Tuning a nanobody against a lipocalin-like protein

The starting design is a nanobody that lies across the strands of a lipocalin-like protein from Anseongella ginsenosidimutans. Every structure and binding outcome here is a computer prediction, not a measurement.

Target: MLKFLMIAFMVTVFTSQGQAQEKNWTGTWQYSAPSADYPYQNGKIIFSGEEKELKVVLETNGRKIEARNIKAAKNQVSFDLTIEGELIKVSLQVKDKKLTGTASYSGGEIALSGKRPA

Starting design: EVQLVESGGGLVQAGGSLRLSCAASGSISGILMMGWYRQAPGKQRVVVASINSGGNIYYSNSVKGRFTISRDNAKNTVYLQMNSLKPEDTAVYYCWLIDDDIDSYWGQGTQVTVSS

Folding the sequences together gives this model.
């Protein structure tokens, strides 16, 4: 009901619809990082919440790891993970319902990719 | 299945150049990302360069300005032009591909050795 109440509020809703395009990365992604150590090679990345309350969770092999330092733009998102005491910096781009990017750690960088779950 | 055929590795003097190529063949559902990893002795396998389906290119900091990745989409082939080679570039270089289903495929690797 509140989504489309008034013509004046249609402008506000249109502004919110414009912000929705800036969230191409939201929702659940199946990810693959083939060069990562077991058990982090495959799993899910879950983006939830709104701009100021955006949350990112990596789920792999029964583990949930919450991200920190989340920065998001229209087709890009970056965040930090702490895995077994090591800082991992993740940078992702979204295009055509695919994720591509890298995860950086002390030993170098590894490629990371994702798709929407079936 | 997908097969990756690498060529172009070898021994070269520091300051020299090599060009690696890698052709993908077989039942490919689409190429999301393709590129090169390398593994130096005693080190983990890490990204050198990659190019995604949208043409976006990544280089590790250690090779920026010296290496150039390119792709021939008609041949499903990726190239790595390696210039100003250093002994630190000595490694096994692996061609690598991620398809549209995010399944990964690796070549057998090709040795690059840069002598002083």
């Amino acid at each position: 009901m509140l989504k489309f109440l008034m013509i004046a509020f249609m402008v506000t809703v249109f502004t919110s619809q414009g912000q929705a395009q800036e969230k191409n990365w939201t929702g659940t992604w199946q990810y693959s990082a083939p060069s990562a150590d077991y058990p982090y090679q495959n799993g899910k990345i879950i983006f939830s919440g709104e701009e100021k309350e955006l949350k990112v969770v990596l789920e792999t092999n029964g583990r949930k790891i919450e991200a920190r330092n989340i920065k998001a733009a229209k087709n890009q998102v970056s965040f930090d993970l702490t895995i077994e005491g090591e800082l991992i910096k993740v940078s992702l781009q979204v295009k055509d319902k695919k994720l591509t990017g890298t995860a950086s750690y002390s030993g170098g960088e590894i490629a990371l990719s994702g798709k929407r779950p079936a | 299945e997908v097969q990756l055929v690498e060529s172009g590795g070898g021994l070269v003097q520091a300051g020299g150049s090599l060009r690696l190529s890698c052709a993908a063949s077989g039942s490919i559902s689409g190429i999301l990302m393709m590129g090169w990893y390398r593994q130096a002795p005693g080190k983990q396998r890490v990204v050198v360069a990659s190019i995604n389906s949208g043409g976006n290119i990544y280089y590790s900091n250690s090779v920026k300005g010296r290496f150039t990745i390119s792709r021939d989409n008609a041949k499903n082939t990726v190239y790595l032009q390696m210039n100003s080679l250093k002994p630190e570039d000595t490694a096994v270089y692996y061609c690598w591909l991620i398809d549209d289903d995010i399944d990964s495929y690796w070549g057998q690797g090709t040795q690059v050795t840069v002598s002083s």

Numbering runs sequentially along each chain. The binder uses its framework and its variable loops, CDR1 to CDR3. Framework Val47 pairs backbones with target Glu109, CDR1 and CDR2 meet around target Thr100, and CDR3 covers the patch near target Ser32 and Ser113. Each variant changes the binder and is compared with the incumbent, the best design so far, which is replaced only when outranked.

Q: What does Asp100Ile in CDR3 do?

A: It ranks far lower. Asp100 rests against target Lys98 and hydrogen-bonds to it through the backbone, whereas the variant has no reliable pose. Losing a negative charge beside lysine may be the cost.

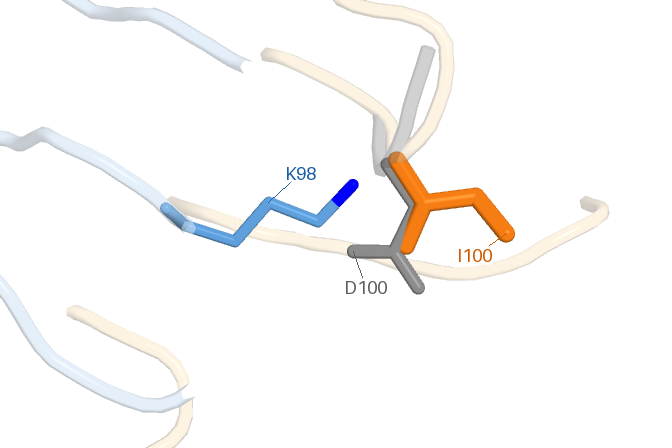
Asp100Ile is overlaid on the earlier pose beside target Lys98, with the old side chain gray, the new one orange and the target blue. The close-ups each come from a single predicted structure, whose polar contacts are dashed; only those that persist from model to model count as bonds in the text.

Q: How does Asp101Leu, next along the loop, fare?

A: This too ranks far lower. Asp101 makes a backbone hydrogen bond to target Lys115, and with leucine the binder cannot be placed confidently. Aspartate may support the loop's shape or suit the nearby positive charge.

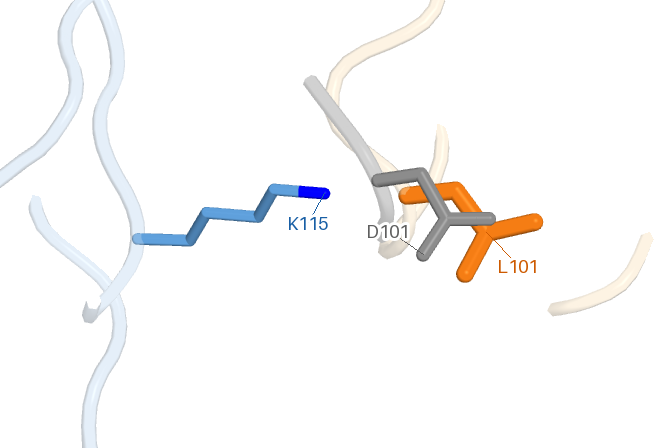
Asp101Leu is shown with target Lys115.

Q: What about Asp101Asn with Ser104Trp, both in CDR3?

A: The pair falls far below the incumbent. It removes the charge near target Lys115 and adds a large ring where serine touches target Pro34. The pose is uncertain, and neither change can be blamed alone.

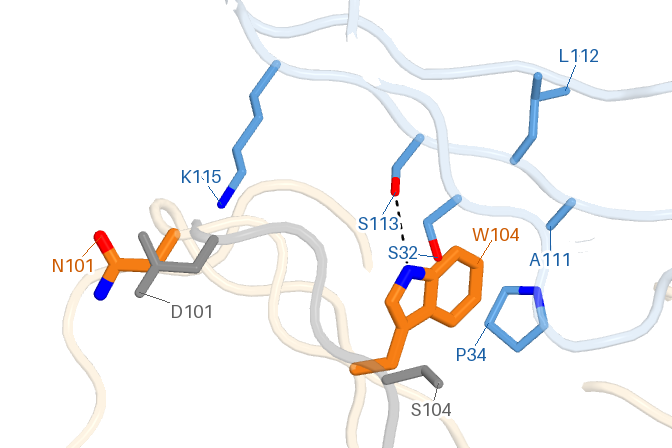
Ser104Trp and Asp101Asn appear with target Ser32, Pro34, Ser113 and Lys115.

Q: Where does Ile102Tyr in CDR3 rank?

A: Far lower. Ile102 nestles against two target stretches, Gln30 to Ser32 and Ser113 to Lys115. Tyrosine yields no dependable pose, perhaps because its ring is too large for that seat.

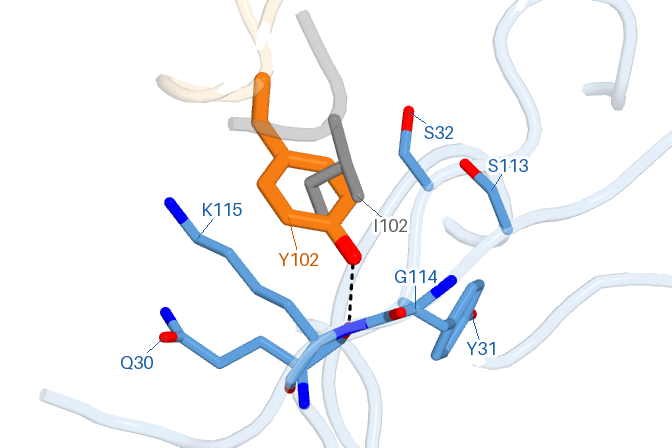
Ile102Tyr is shown with target Gln30 to Ser32 and Ser113 to Lys115.

Q: What follows from Gly30Ser in CDR1?

A: The rank is essentially unchanged, so the incumbent stays. Neither residue keeps a lasting contact with the target, which probably explains the indifference.

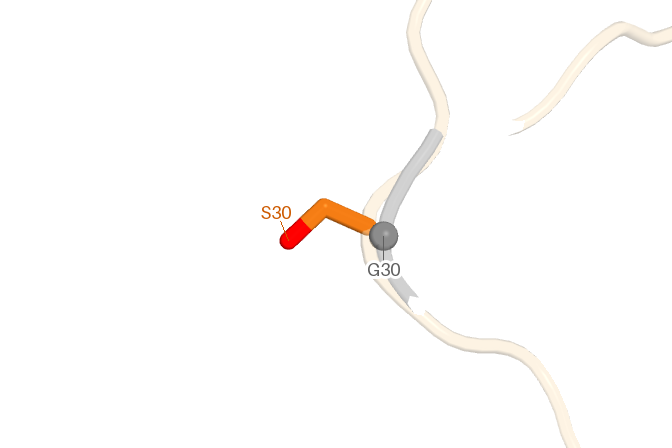
Gly30Ser is shown with no target residue close enough to draw.

Q: How do Gly54Ser in CDR2 and Ser104Asp in CDR3 do together?

A: They rank far lower. Gly54 only grazes target Lys95, Ser104 lies against target Pro34, and the variant has no trustworthy placement. A charge beside nonpolar proline could be unfavorable, but the changes are not separated.

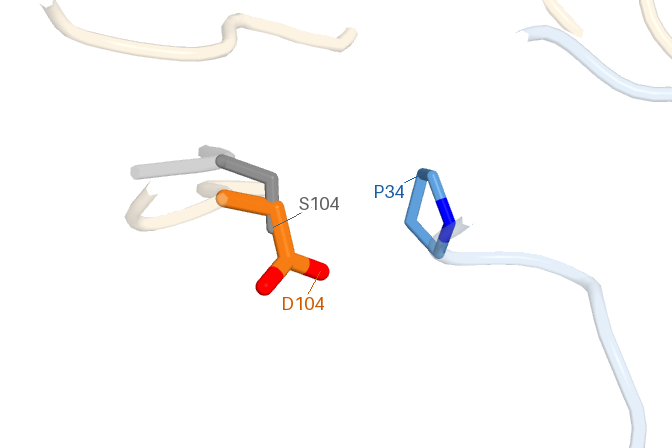
Ser104Asp appears beside target Pro34.

Q: And Asn56Thr in CDR2 with Ile98Leu in CDR3?

A: The variant ranks far lower. Asn56 hydrogen-bonds to target Gln93, while Ile98 brushes target Pro34 and Ser113. With the new pose unresolved, the contacts do not explain why such mild changes cost so much.

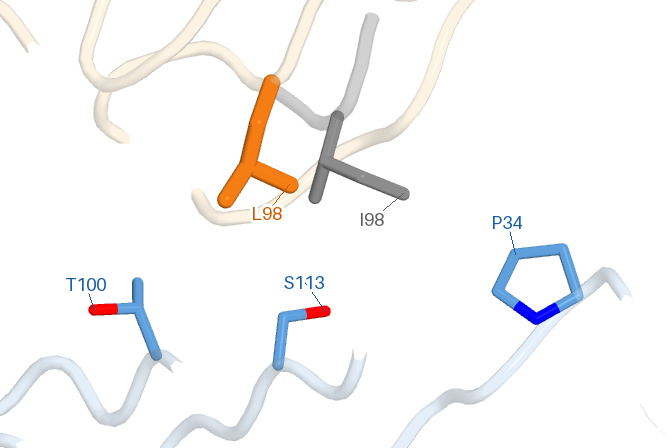
Ile98Leu is shown with target Pro34, Thr100 and Ser113.

Q: What happens with Asn56Asp and Tyr58His, both in CDR2?

A: The design ranks far higher and becomes the incumbent. Asp56 rests on target Gln93 instead of hydrogen-bonding to it. His58 keeps tyrosine's contact with target Thr102 and turns packing against target Glu109 into a hydrogen bond. That bond may help, as may extra negative charge on a lysine-bearing face, but the credit cannot be divided.

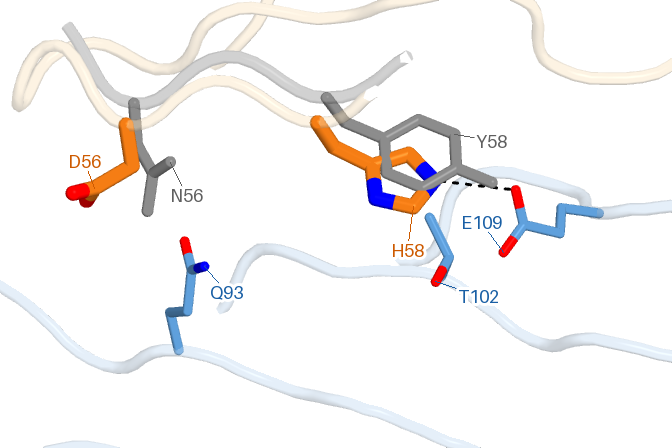
Tyr58His and Asn56Asp appear with target Gln93, Thr102 and Glu109.

Q: How does Met34Glu in CDR1 fare alongside His58Phe and Ser104Trp?

A: This combination ranks lower. Phe58 gives up the hydrogen bond to target Glu109, while Trp104 gains one to target Ser32 and spreads over target Pro34, Ala111 and Leu112. Binder position 34 has no steady contact before or after. It usually points into the nanobody core, where a charge might disturb the fold.

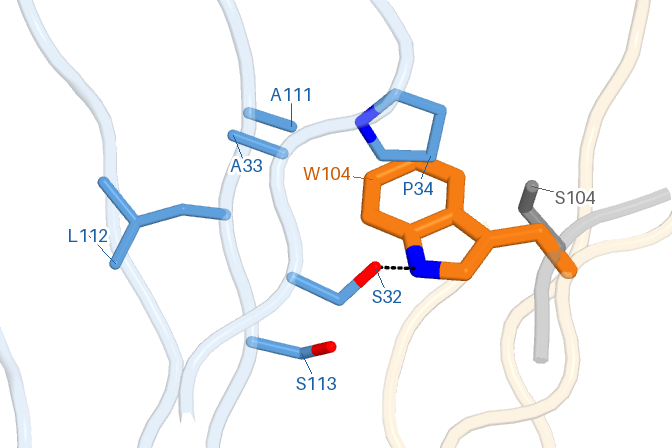
Ser104Trp is shown with target Ser32 to Pro34 and Ala111 to Ser113.

Q: What about Gly54Asp and His58Phe in CDR2 with Ile98Ser in CDR3?

A: Together they rank higher, and all three are carried forward. Ser98 hydrogen-bonds to target Ser113, which isoleucine only skimmed. Phe58 lies against target Thr102 and Glu109, losing histidine's hydrogen bond to the latter as binder Ser60 gains one. Asp54 sits near the like charge of target Asp96, so the gain may come despite that change.

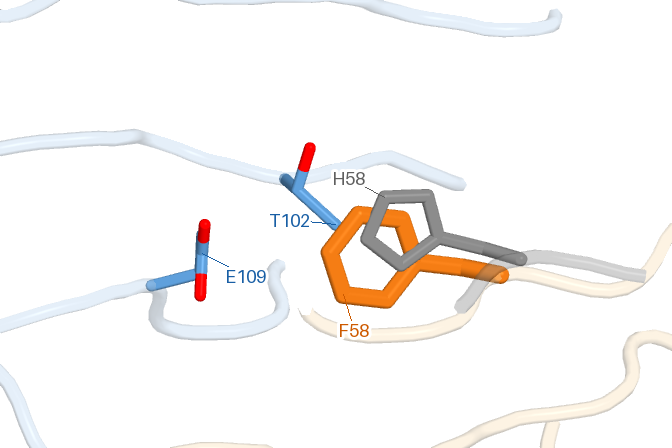
His58Phe appears with target Thr102 and Glu109.

Q: What do Ser98Asn, Asp100Arg and Ser104Gly do in CDR3?

A: They send the design far lower. Asn98 keeps the hydrogen bond to target Ser113, but Arg100 loses aspartate's salt bridge with target Lys98, and Gly104 lets go of target Pro34. Either loss could contribute.

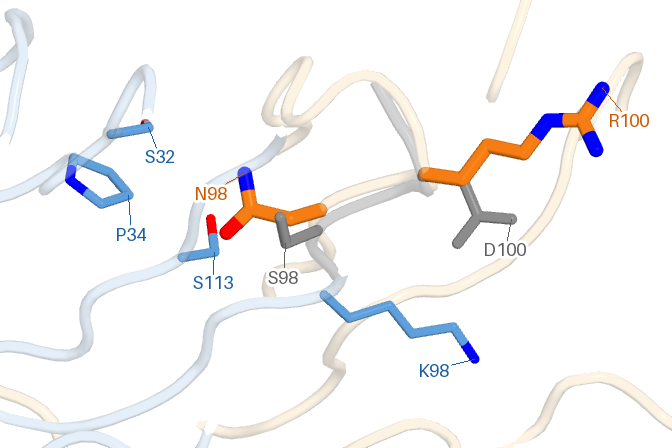
Ser98Asn and Asp100Arg are shown with target Ser32, Pro34, Lys98 and Ser113.

Q: Where does Leu32Tyr in CDR1, paired with Ile102Thr, land?

A: Far lower in the ranking. Leu32 leans on target Lys98, Thr100 and Ser113, and Ile102 fills its seat across the strands. The variant has no convincing pose; crowding at the first site and underfilling at the second are both plausible.

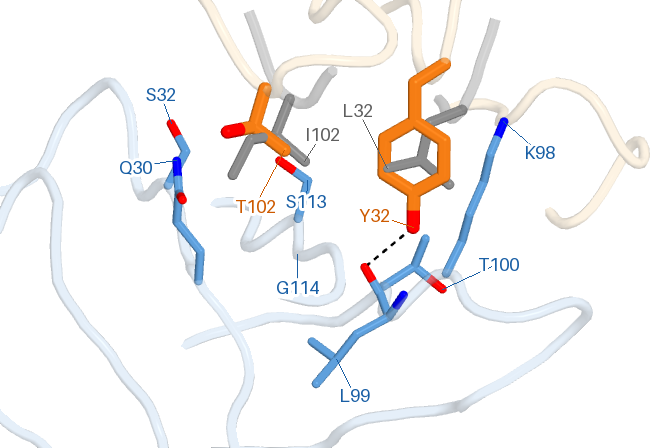
Ile102Thr and Leu32Tyr appear with target Gln30, Ser32, Lys98, Thr100 and Ser113.

Q: What does Ser104Trp do on its own?

A: It ranks higher and joins the incumbent. Serine touches only target Pro34, whereas tryptophan also covers target Ala111, Leu112 and Ser113 and hydrogen-bonds to target Ser32 and Ser113. A broad ring with a polar NH seems to suit this mixed surface. Its earlier setbacks probably reflect the accompanying changes or the different backgrounds.

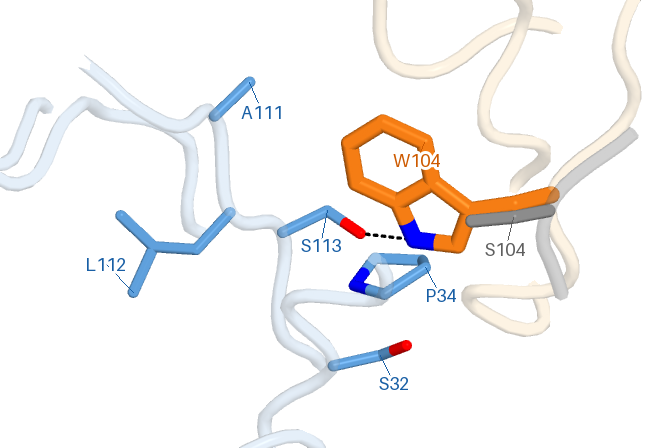
Ser104Trp is shown with target Ser32, Pro34 and Ala111 to Ser113.

Q: How do Asp101Lys, Ile102His and Trp104Glu fare in CDR3?

A: They rank far lower. Lysine brings a positive charge where Asp101 grazes target Lys115, and polar side chains replace the two that pack around target Ser32 and Ser113. No reliable pose emerges, and any of the three could be responsible.

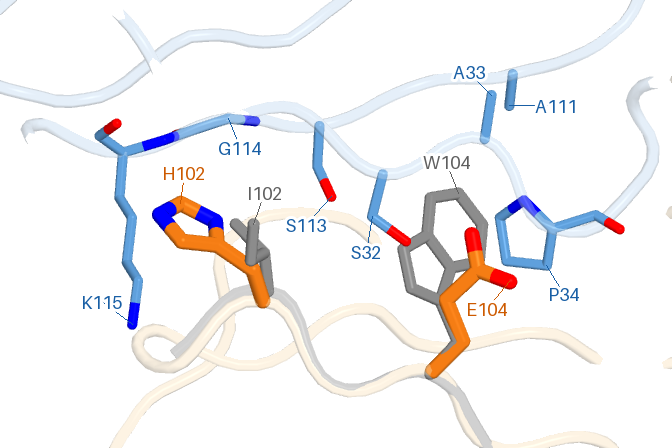
Ile102His and Trp104Glu are overlaid on the earlier pose with target Ser32, Pro34, Ser113 and Lys115.

Q: And Leu32Arg in CDR1 with Asp101Tyr in CDR3?

A: The result ranks far lower. Leu32 rests on target Lys98 and Thr100, and Asp101 lies near target Lys115. Both changes make the binder more positive near lysines, a possible penalty that the uncertain pose cannot confirm.

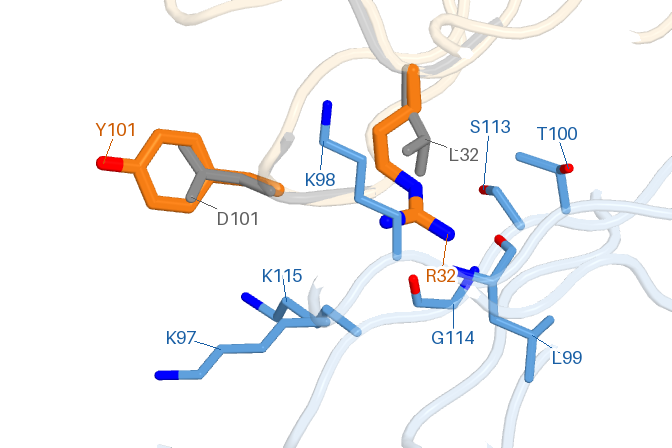
Leu32Arg and Asp101Tyr are overlaid on the earlier pose with target Lys98, Thr100 and Lys115.

Q: What comes of Asp54Thr in CDR2 with Ser98Asp in CDR3?

A: A far lower rank. Thr54 removes the like-charge pairing with target Asp96 and touches target Lys95, while Asp98 still hydrogen-bonds to target Ser113. These contacts do not explain the drop. Elsewhere, binder Ser53 loses its bond to target Lys98 and Trp104 its packing on target Ser113, so a charge at binder position 98 may unsettle the interface.

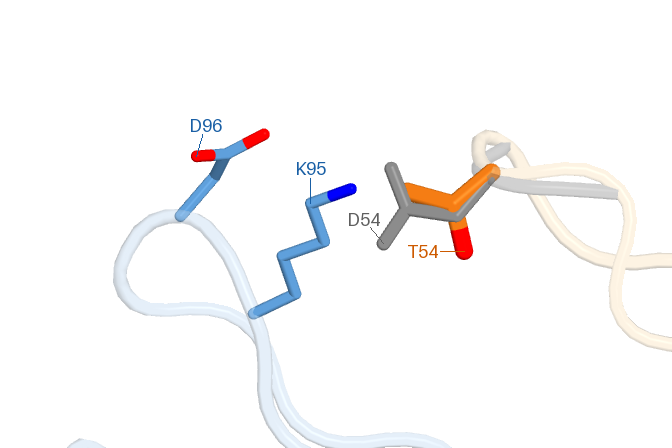
Asp54Thr appears with target Lys95 and Asp96.

Q: How does Ile102Thr do alone?

A: It ranks lower. Threonine holds on to target Ser113, Gly114 and Lys115 but loses target Gln30, Tyr31 and Ser32. It branches like isoleucine, yet seems too short to span both strands.

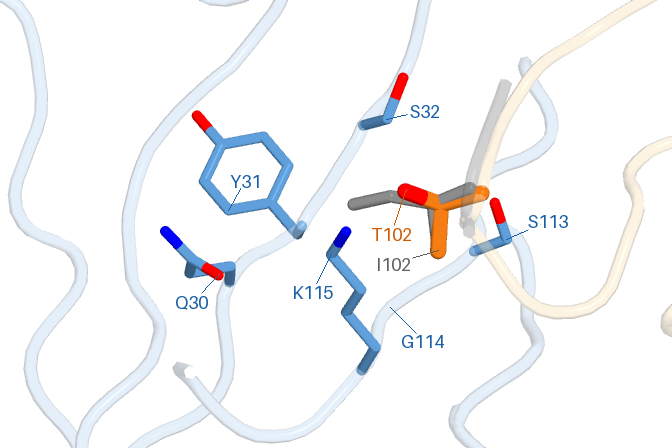
Ile102Thr is shown with target Gln30 to Ser32 and Ser113 to Lys115.

Q: What about Ile102Gly?

A: Glycine ranks far lower. With no side chain, it keeps none of isoleucine's contacts. The decline from isoleucine through threonine to glycine suggests that filling this seat matters, while tyrosine suggests a limit on size or shape.

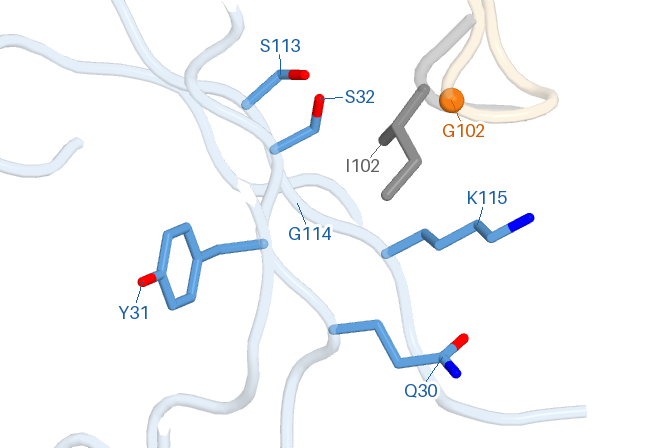
Ile102Gly appears with target Gln30 to Ser32 and Ser113 to Lys115.

The best design overall carries Gly54Asp, Asn56Asp, Tyr58Phe, Ile98Ser and Ser104Trp. It ranks far higher than the start, and its interface is predicted with confidence.

Final design: EVQLVESGGGLVQAGGSLRLSCAASGSISGILMMGWYRQAPGKQRVVVASINSDGDIFYSNSVKGRFTISRDNAKNTVYLQMNSLKPEDTAVYYCWLSDDDIDWYWGQGTQVTVSS

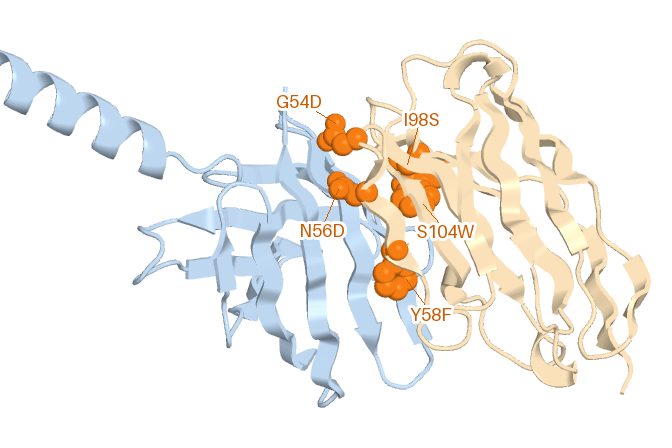
The whole final complex has the target pale blue, the binder pale orange and the side chains that differ from the start as orange spheres.

The predictions favor a binder whose CDR3 fills the patch around target Ser32 and Ser113, with branched, nonpolar Ile102 spanning the strands and broad Trp104 reaching target Pro34. Single changes support both. Small, polar Ser98, acidic Asp56 and a ring at binder position 58 also appear favorable, though only in combinations, and Asp54 may simply be tolerated. Binder Leu32, Met33 and Asn52 gather at target Thr100, while framework Tyr37 and Val47 hold the strand from target Glu109 to Ala111; none is tested alone.

The predictions also favor keeping aspartate at binder positions 100 and 101, near target lysines, although neither makes a firm contact in the final model. They argue against shrinking Ile102 or swapping it for a ring and, more tentatively, against positive charge near target Lys98 and Lys115 or acidic side chains at binder positions 34, 98 and 104.